# Binder edits against Ybl77 from Enterobacteriaceae

Ybl77 target sequence: MKKVFTQEEREKIKRQVVELVRQSGRETLRQLEAKTGATRYLLSVLARELVASGDVYNSGYGLFPSEQARKDWQNARKKTIKGKGEKTGCG

Starting minibinder sequence: SEKERIEANFRVISKSAAKARSIVLKLVAKNKSPKKRLEALQRLQDLEDIGDEGLVIMSFEKVMKKMESMLKDIIKLLQ

All structures and binding outcomes here were computed, not measured.

Mutant 1. D52R+I57T was far less likely to bind than the starting design, by the model. Binder D52 had formed a salt bridge with target R40, and I57 had rested against target loop residues N58, S59 and G60. The mutant could not be reliably placed on the target. Repulsion between two arginines was a plausible cause, although the edits were not separated.

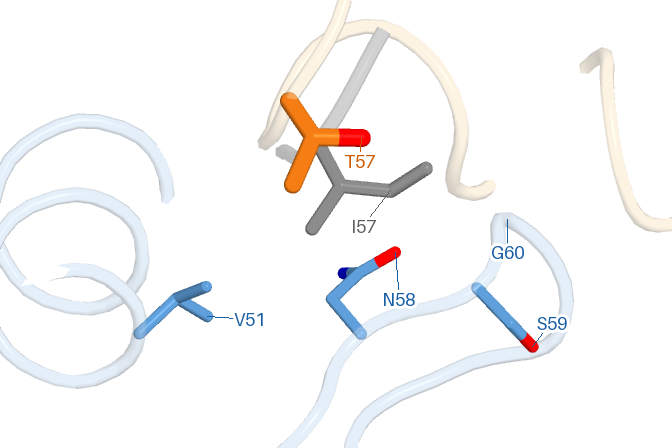
I57T beside target V51, N58, S59 and G60, with the old side chain gray, the new one orange and target residues blue. Here and below, any dashes link polar atoms that lie close in one sampled model; the text follows the consensus of the predictions, so the two can differ.

Mutant 2. E53N came out far ahead in the prediction and became the best design so far. Asparagine kept the hydrogen bond to the backbone of target L29 and the packing against T28, Y61 and G62, but no longer packed against L29. Binder D52 gained that packing, along with hydrogen bonds to target T28 and the L29 backbone. The shorter, neutral side chain may have let its neighbor settle closer, outweighing a lost salt bridge between binder D49 and target R77.

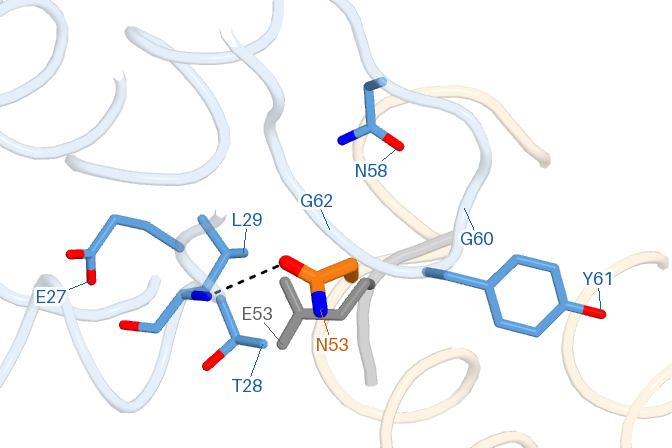
E53N among target T28, L29, Y61 and G62.

Mutant 3. Q42M+I50M was computed to be favorable, and both edits were carried forward with E53N. M42 gave up glutamine's hydrogen bond to the backbone of target R77, but kept the other contacts with R77 and I81 and added T80. M50 lay against target G60 and Y61, as isoleucine had. Binder R43 also reached target I81, and binder N53 reached G60. Flexible, nonpolar methionine may have fitted these surfaces better, though neither edit could be credited alone.

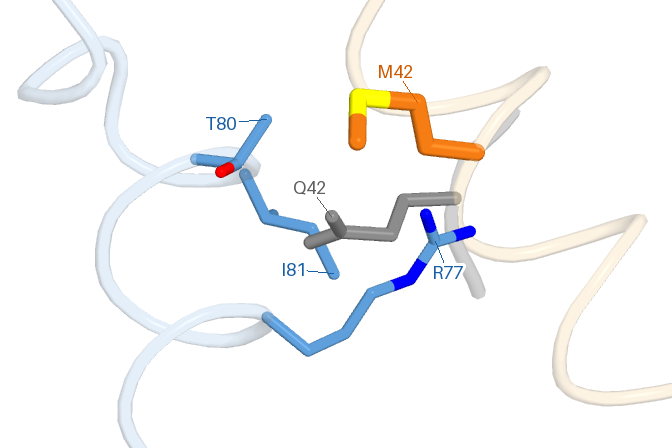
Q42M beside target R77, T80 and I81.

Mutant 4. N53L fell far behind the best design so far in the prediction. Leucine added packing against target L29 and L63 but lost the hydrogen bond to the L29 backbone. Binder D52 also lost its packing against target R30, and binder I57 against S59. Extra nonpolar contact apparently could not compensate for covering a backbone group without offering it a polar partner.

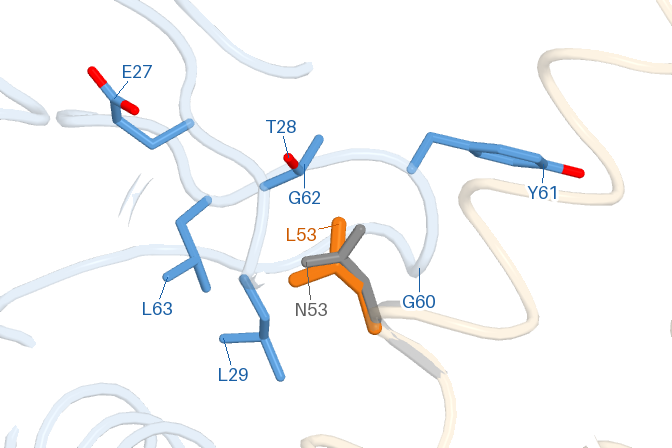
N53L among target T28, L29, G60, Y61, G62 and L63.

Mutant 5. K3E made binding less likely, by the model. Both side chains leaned on target Y41, but a hydrogen bond between binder S14 and target R40 disappeared. Lysine's long, positive side chain may have suited the aromatic ring better, though the local contacts did not settle this.

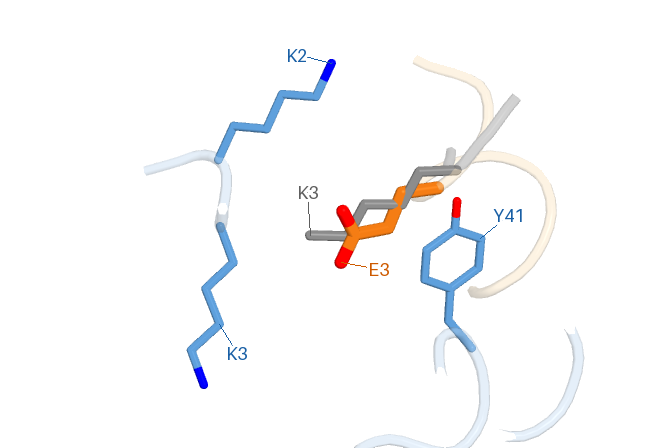
Binder K3E near target K2, K3 and Y41.

Mutant 6. I57S left the prediction about level and was not kept. Isoleucine's packing against target N58 and S59 gave way to a hydrogen bond from serine to N58. At this polar loop, the two kinds of contact seemed roughly interchangeable.

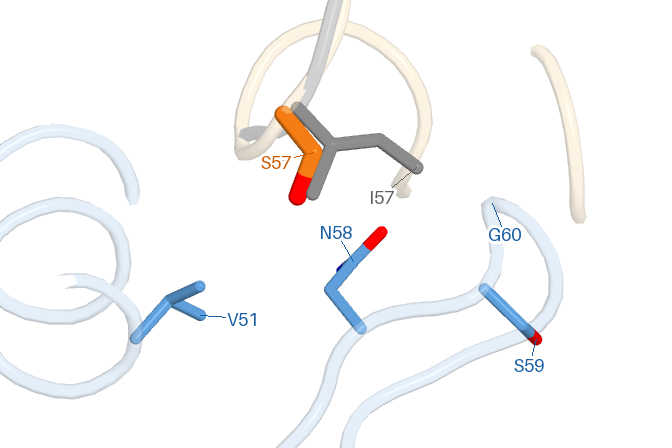
I57S beside target V51, N58, S59 and G60.

Mutant 7. D49E was computed to be unfavorable. Glutamate preserved the salt bridge with target R26 but lost aspartate's contact with Y61, and a new hydrogen bond from binder Q45 to target R77 did not compensate. Since the charge was unchanged, the added length probably spoiled the fit against the tyrosine.

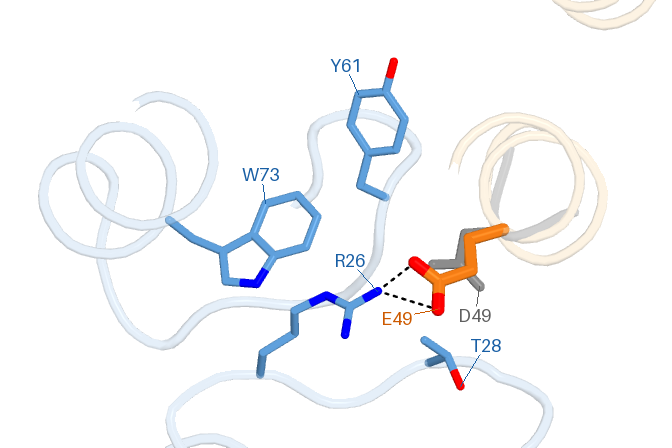
D49E near target R26, T28, Y61 and W73.

Mutant 8. K3G came out behind in the prediction. Lysine had lain against target Y41, whereas glycine made no lasting contact with the target. Losing that packing could explain the result, as could glycine's tendency to loosen a helix.

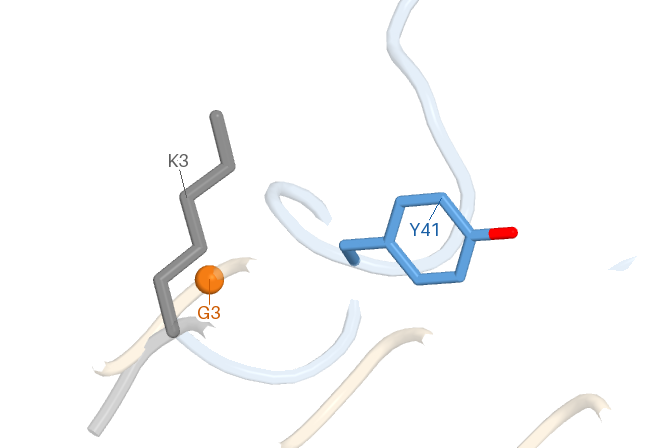
Binder K3G opposite target Y41.

Mutant 9. K3W+M42W was less likely to bind, by the model. Binder W3 extended beyond target Y41 to target K3 and L42, while W42 matched methionine's contacts with R77, T80 and I81. Binder F10 gained contact with target Y41, but binder R43 and N53 lost target I81 and G60, respectively. The bulky rings may have shifted the binder, with the share of each unresolved.

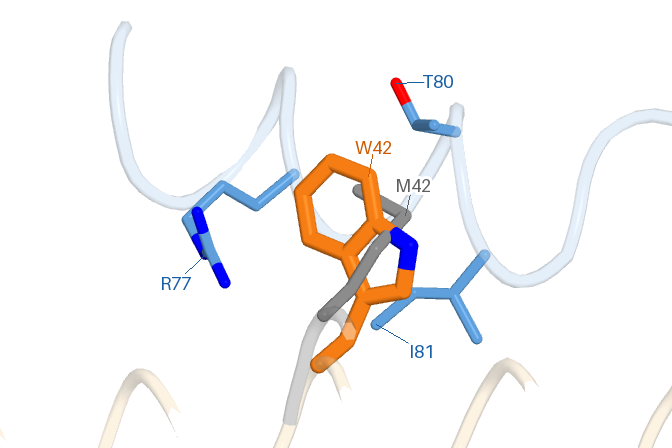
M42W beside target R77, T80 and I81.

Mutant 10. With D52E+N53D, the design fell behind in the prediction. E52 formed salt bridges with target R30 and R40 but lost aspartate's hydrogen bonds to the L29 and R30 backbone. D53 kept its bond to target L29 and added a backbone hydrogen bond to N58, while losing G60 and Y61. The extra charge pairing seemed a poor exchange for close fit, although either edit could have been responsible.

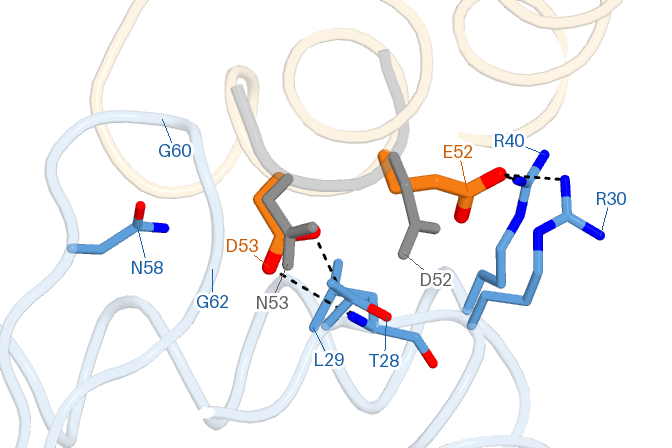
D52E+N53D among target T28, L29, R30, R40 and N58.

Mutant 11. K3E+I57V was computed to be unfavorable. Binder E3 stayed against target Y41 and gained a salt bridge with K2, while the smaller V57 kept target N58 but lost S59. The result agreed with that of K3E alone, so the valine was not necessarily harmful.

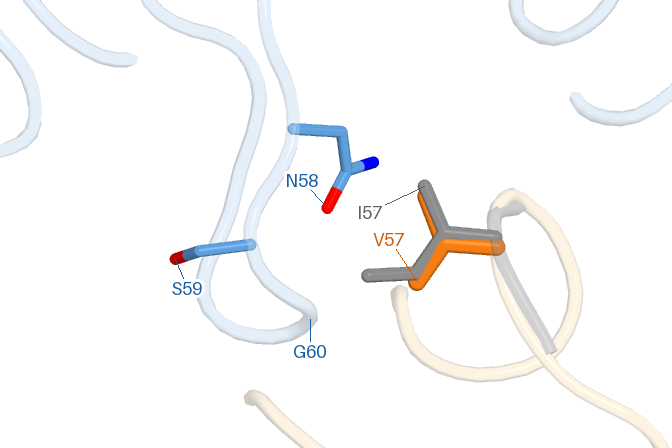
I57V beside target N58, S59 and G60.

Mutant 12. E4A+Q45E was about as likely to bind as the best design so far, by the model, and was not retained. Binder position 4 had no persistent target contact in either form. E45 turned a glancing contact with target R77 into a salt bridge, and binder K35 reached target G85, but binder R43 lost I81. These changes may have offset one another.

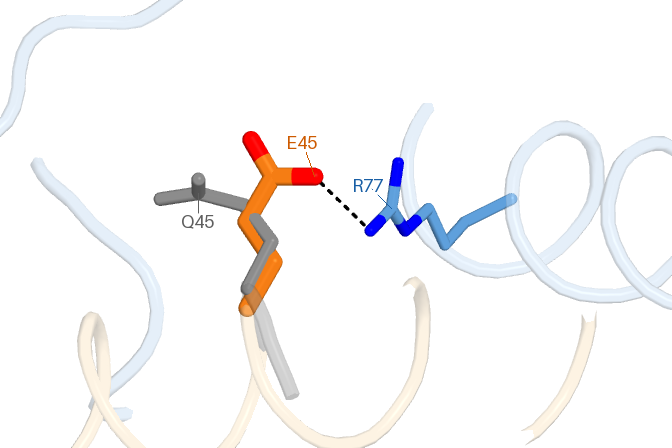
Q45E opposite target R77.

Mutant 13. D52E alone came out behind in the prediction. Aspartate had packed against target L29 and R30, hydrogen-bonded to the backbone of both and paired with R40. Glutamate replaced all of this with a salt bridge to R30. One extra methylene apparently carried the carboxylate past the spot where it could engage backbone and arginine together.

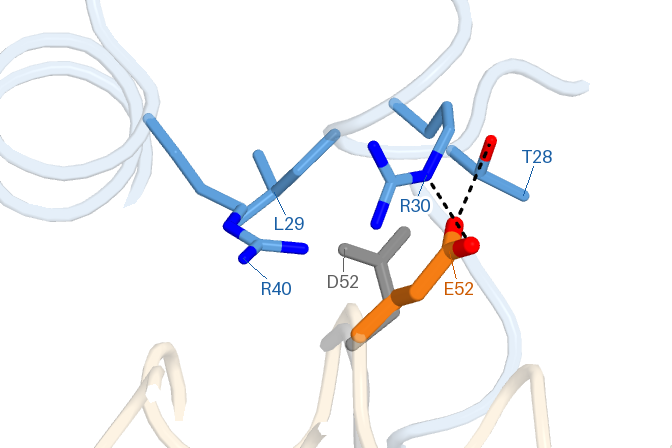
D52E among target T28, L29, R30 and R40.

Mutant 14. M42E+N53G lowered the modelled likelihood of binding. E42 retained the hydrogen bond from its backbone to target R77 but none of methionine's packing against R77, T80 and I81. G53 only grazed target L29, N58 and G60, and asparagine's hydrogen bond was gone. Both sites lost contacts, so both may have contributed.

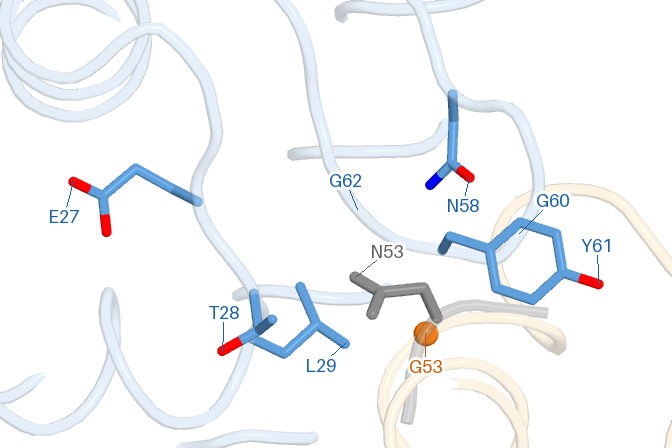
N53G among target T28, L29, N58, G60, Y61 and G62.

Mutant 15. K35E was computed to be roughly neutral and was not adopted. Lysine had only brushed target K82, and glutamate came similarly close to K84. The position was probably too peripheral for a charge reversal to matter.

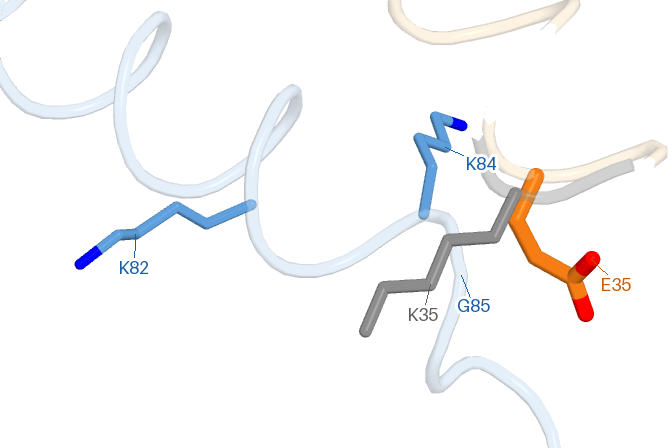
K35E near target K82, K84 and G85.

Mutant 16. V56M+I57Q trailed the best design so far in the prediction. Valine had nestled against target L29, A47 and N58. Methionine kept L29, traded A47 for L63 and met N58 through a backbone hydrogen bond. Q57 kept target S59, lost N58 and hydrogen-bonded to the G60 backbone. The site by A47 may have preferred a compact side chain, but neither edit was tested alone.

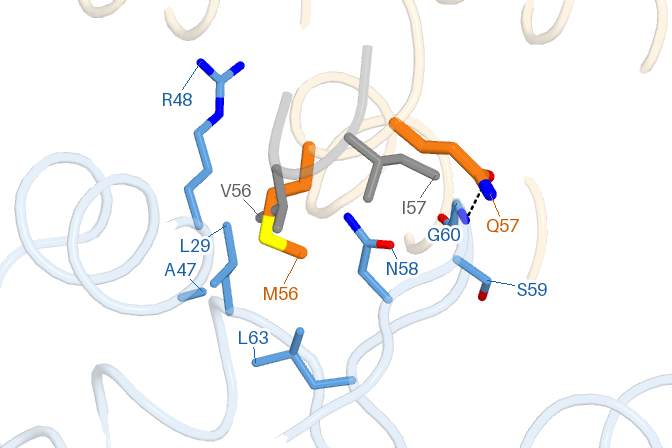
V56M+I57Q among target L29, A47, N58, S59, G60 and L63.

Mutant 17. D52Q+V56E was computed to be strongly unfavorable. Neutral Q52 made only a hydrogen bond to target R40, losing the salt bridge and the grip on the L29 and R30 backbone. E56 paired with target R48 and touched L29 and S44, but left A47 and N58. Binder F10 and S14 also lost target S44 and R40, respectively. Removing a well-placed charge while adding one beside a leucine may have disturbed the wider interface.

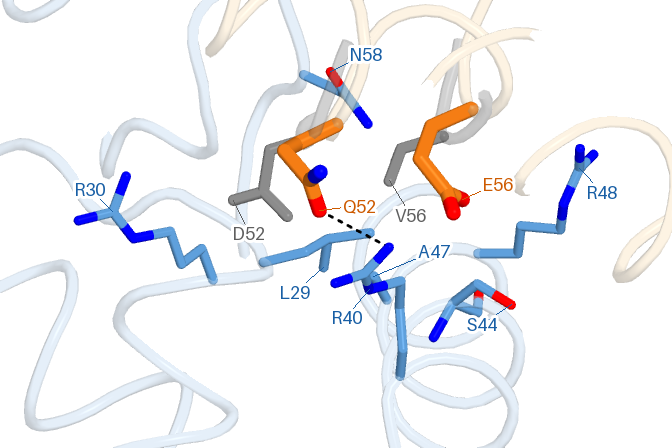
D52Q+V56E among target L29, R30, R40, S44, A47 and R48.

The best design overall was mutant 3, which carried E53N+Q42M+I50M. It came out far ahead of the start in the prediction, with a confidently modelled interface.

Final sequence: SEKERIEANFRVISKSAAKARSIVLKLVAKNKSPKKRLEALMRLQDLEDMGDNGLVIMSFEKVMKKMESMLKDIIKLLQ

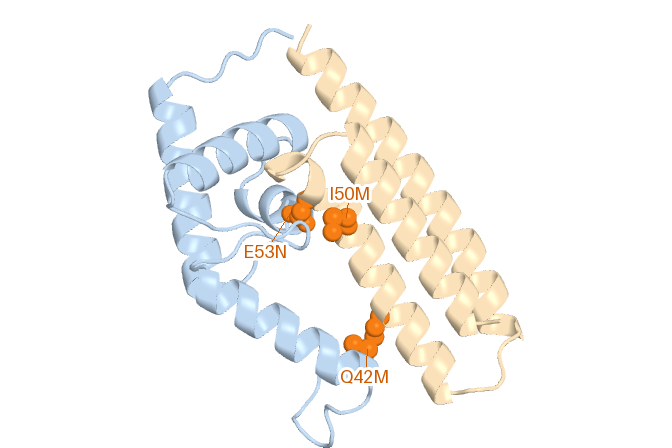
The final complex, with the target pale blue, the binder pale orange and side chains that differ from the start as orange spheres.

The predictions favored short polar side chains on the binder's second helix, facing the backbone of target L29 and R30. These were aspartate at 52, which also paired with target R40, and asparagine at 53. Around them, binder D46 and D49 paired with target R77 and R26, respectively, and both lay against Y61. Nonpolar contact came from binder V56 near target L29 and A47, and from methionines at 42 and 50, favored as a pair, against target I81 and Y61. On the first helix, binder K3 and I6 covered target Y41, and binder F10 met R40 and S44.

The model tolerated serine at binder position 57 and charge changes at 4, 35 and 45. It disfavored longer acids at 49 or 52, leucine or glutamate at 53, and glutamate or glycine at 3. Both double mutants that removed the negative charge at 52 fell far behind. Added bulk or new salt bridges were not predicted to make up for losing the hydrogen bonds to the backbone of target L29 and R30.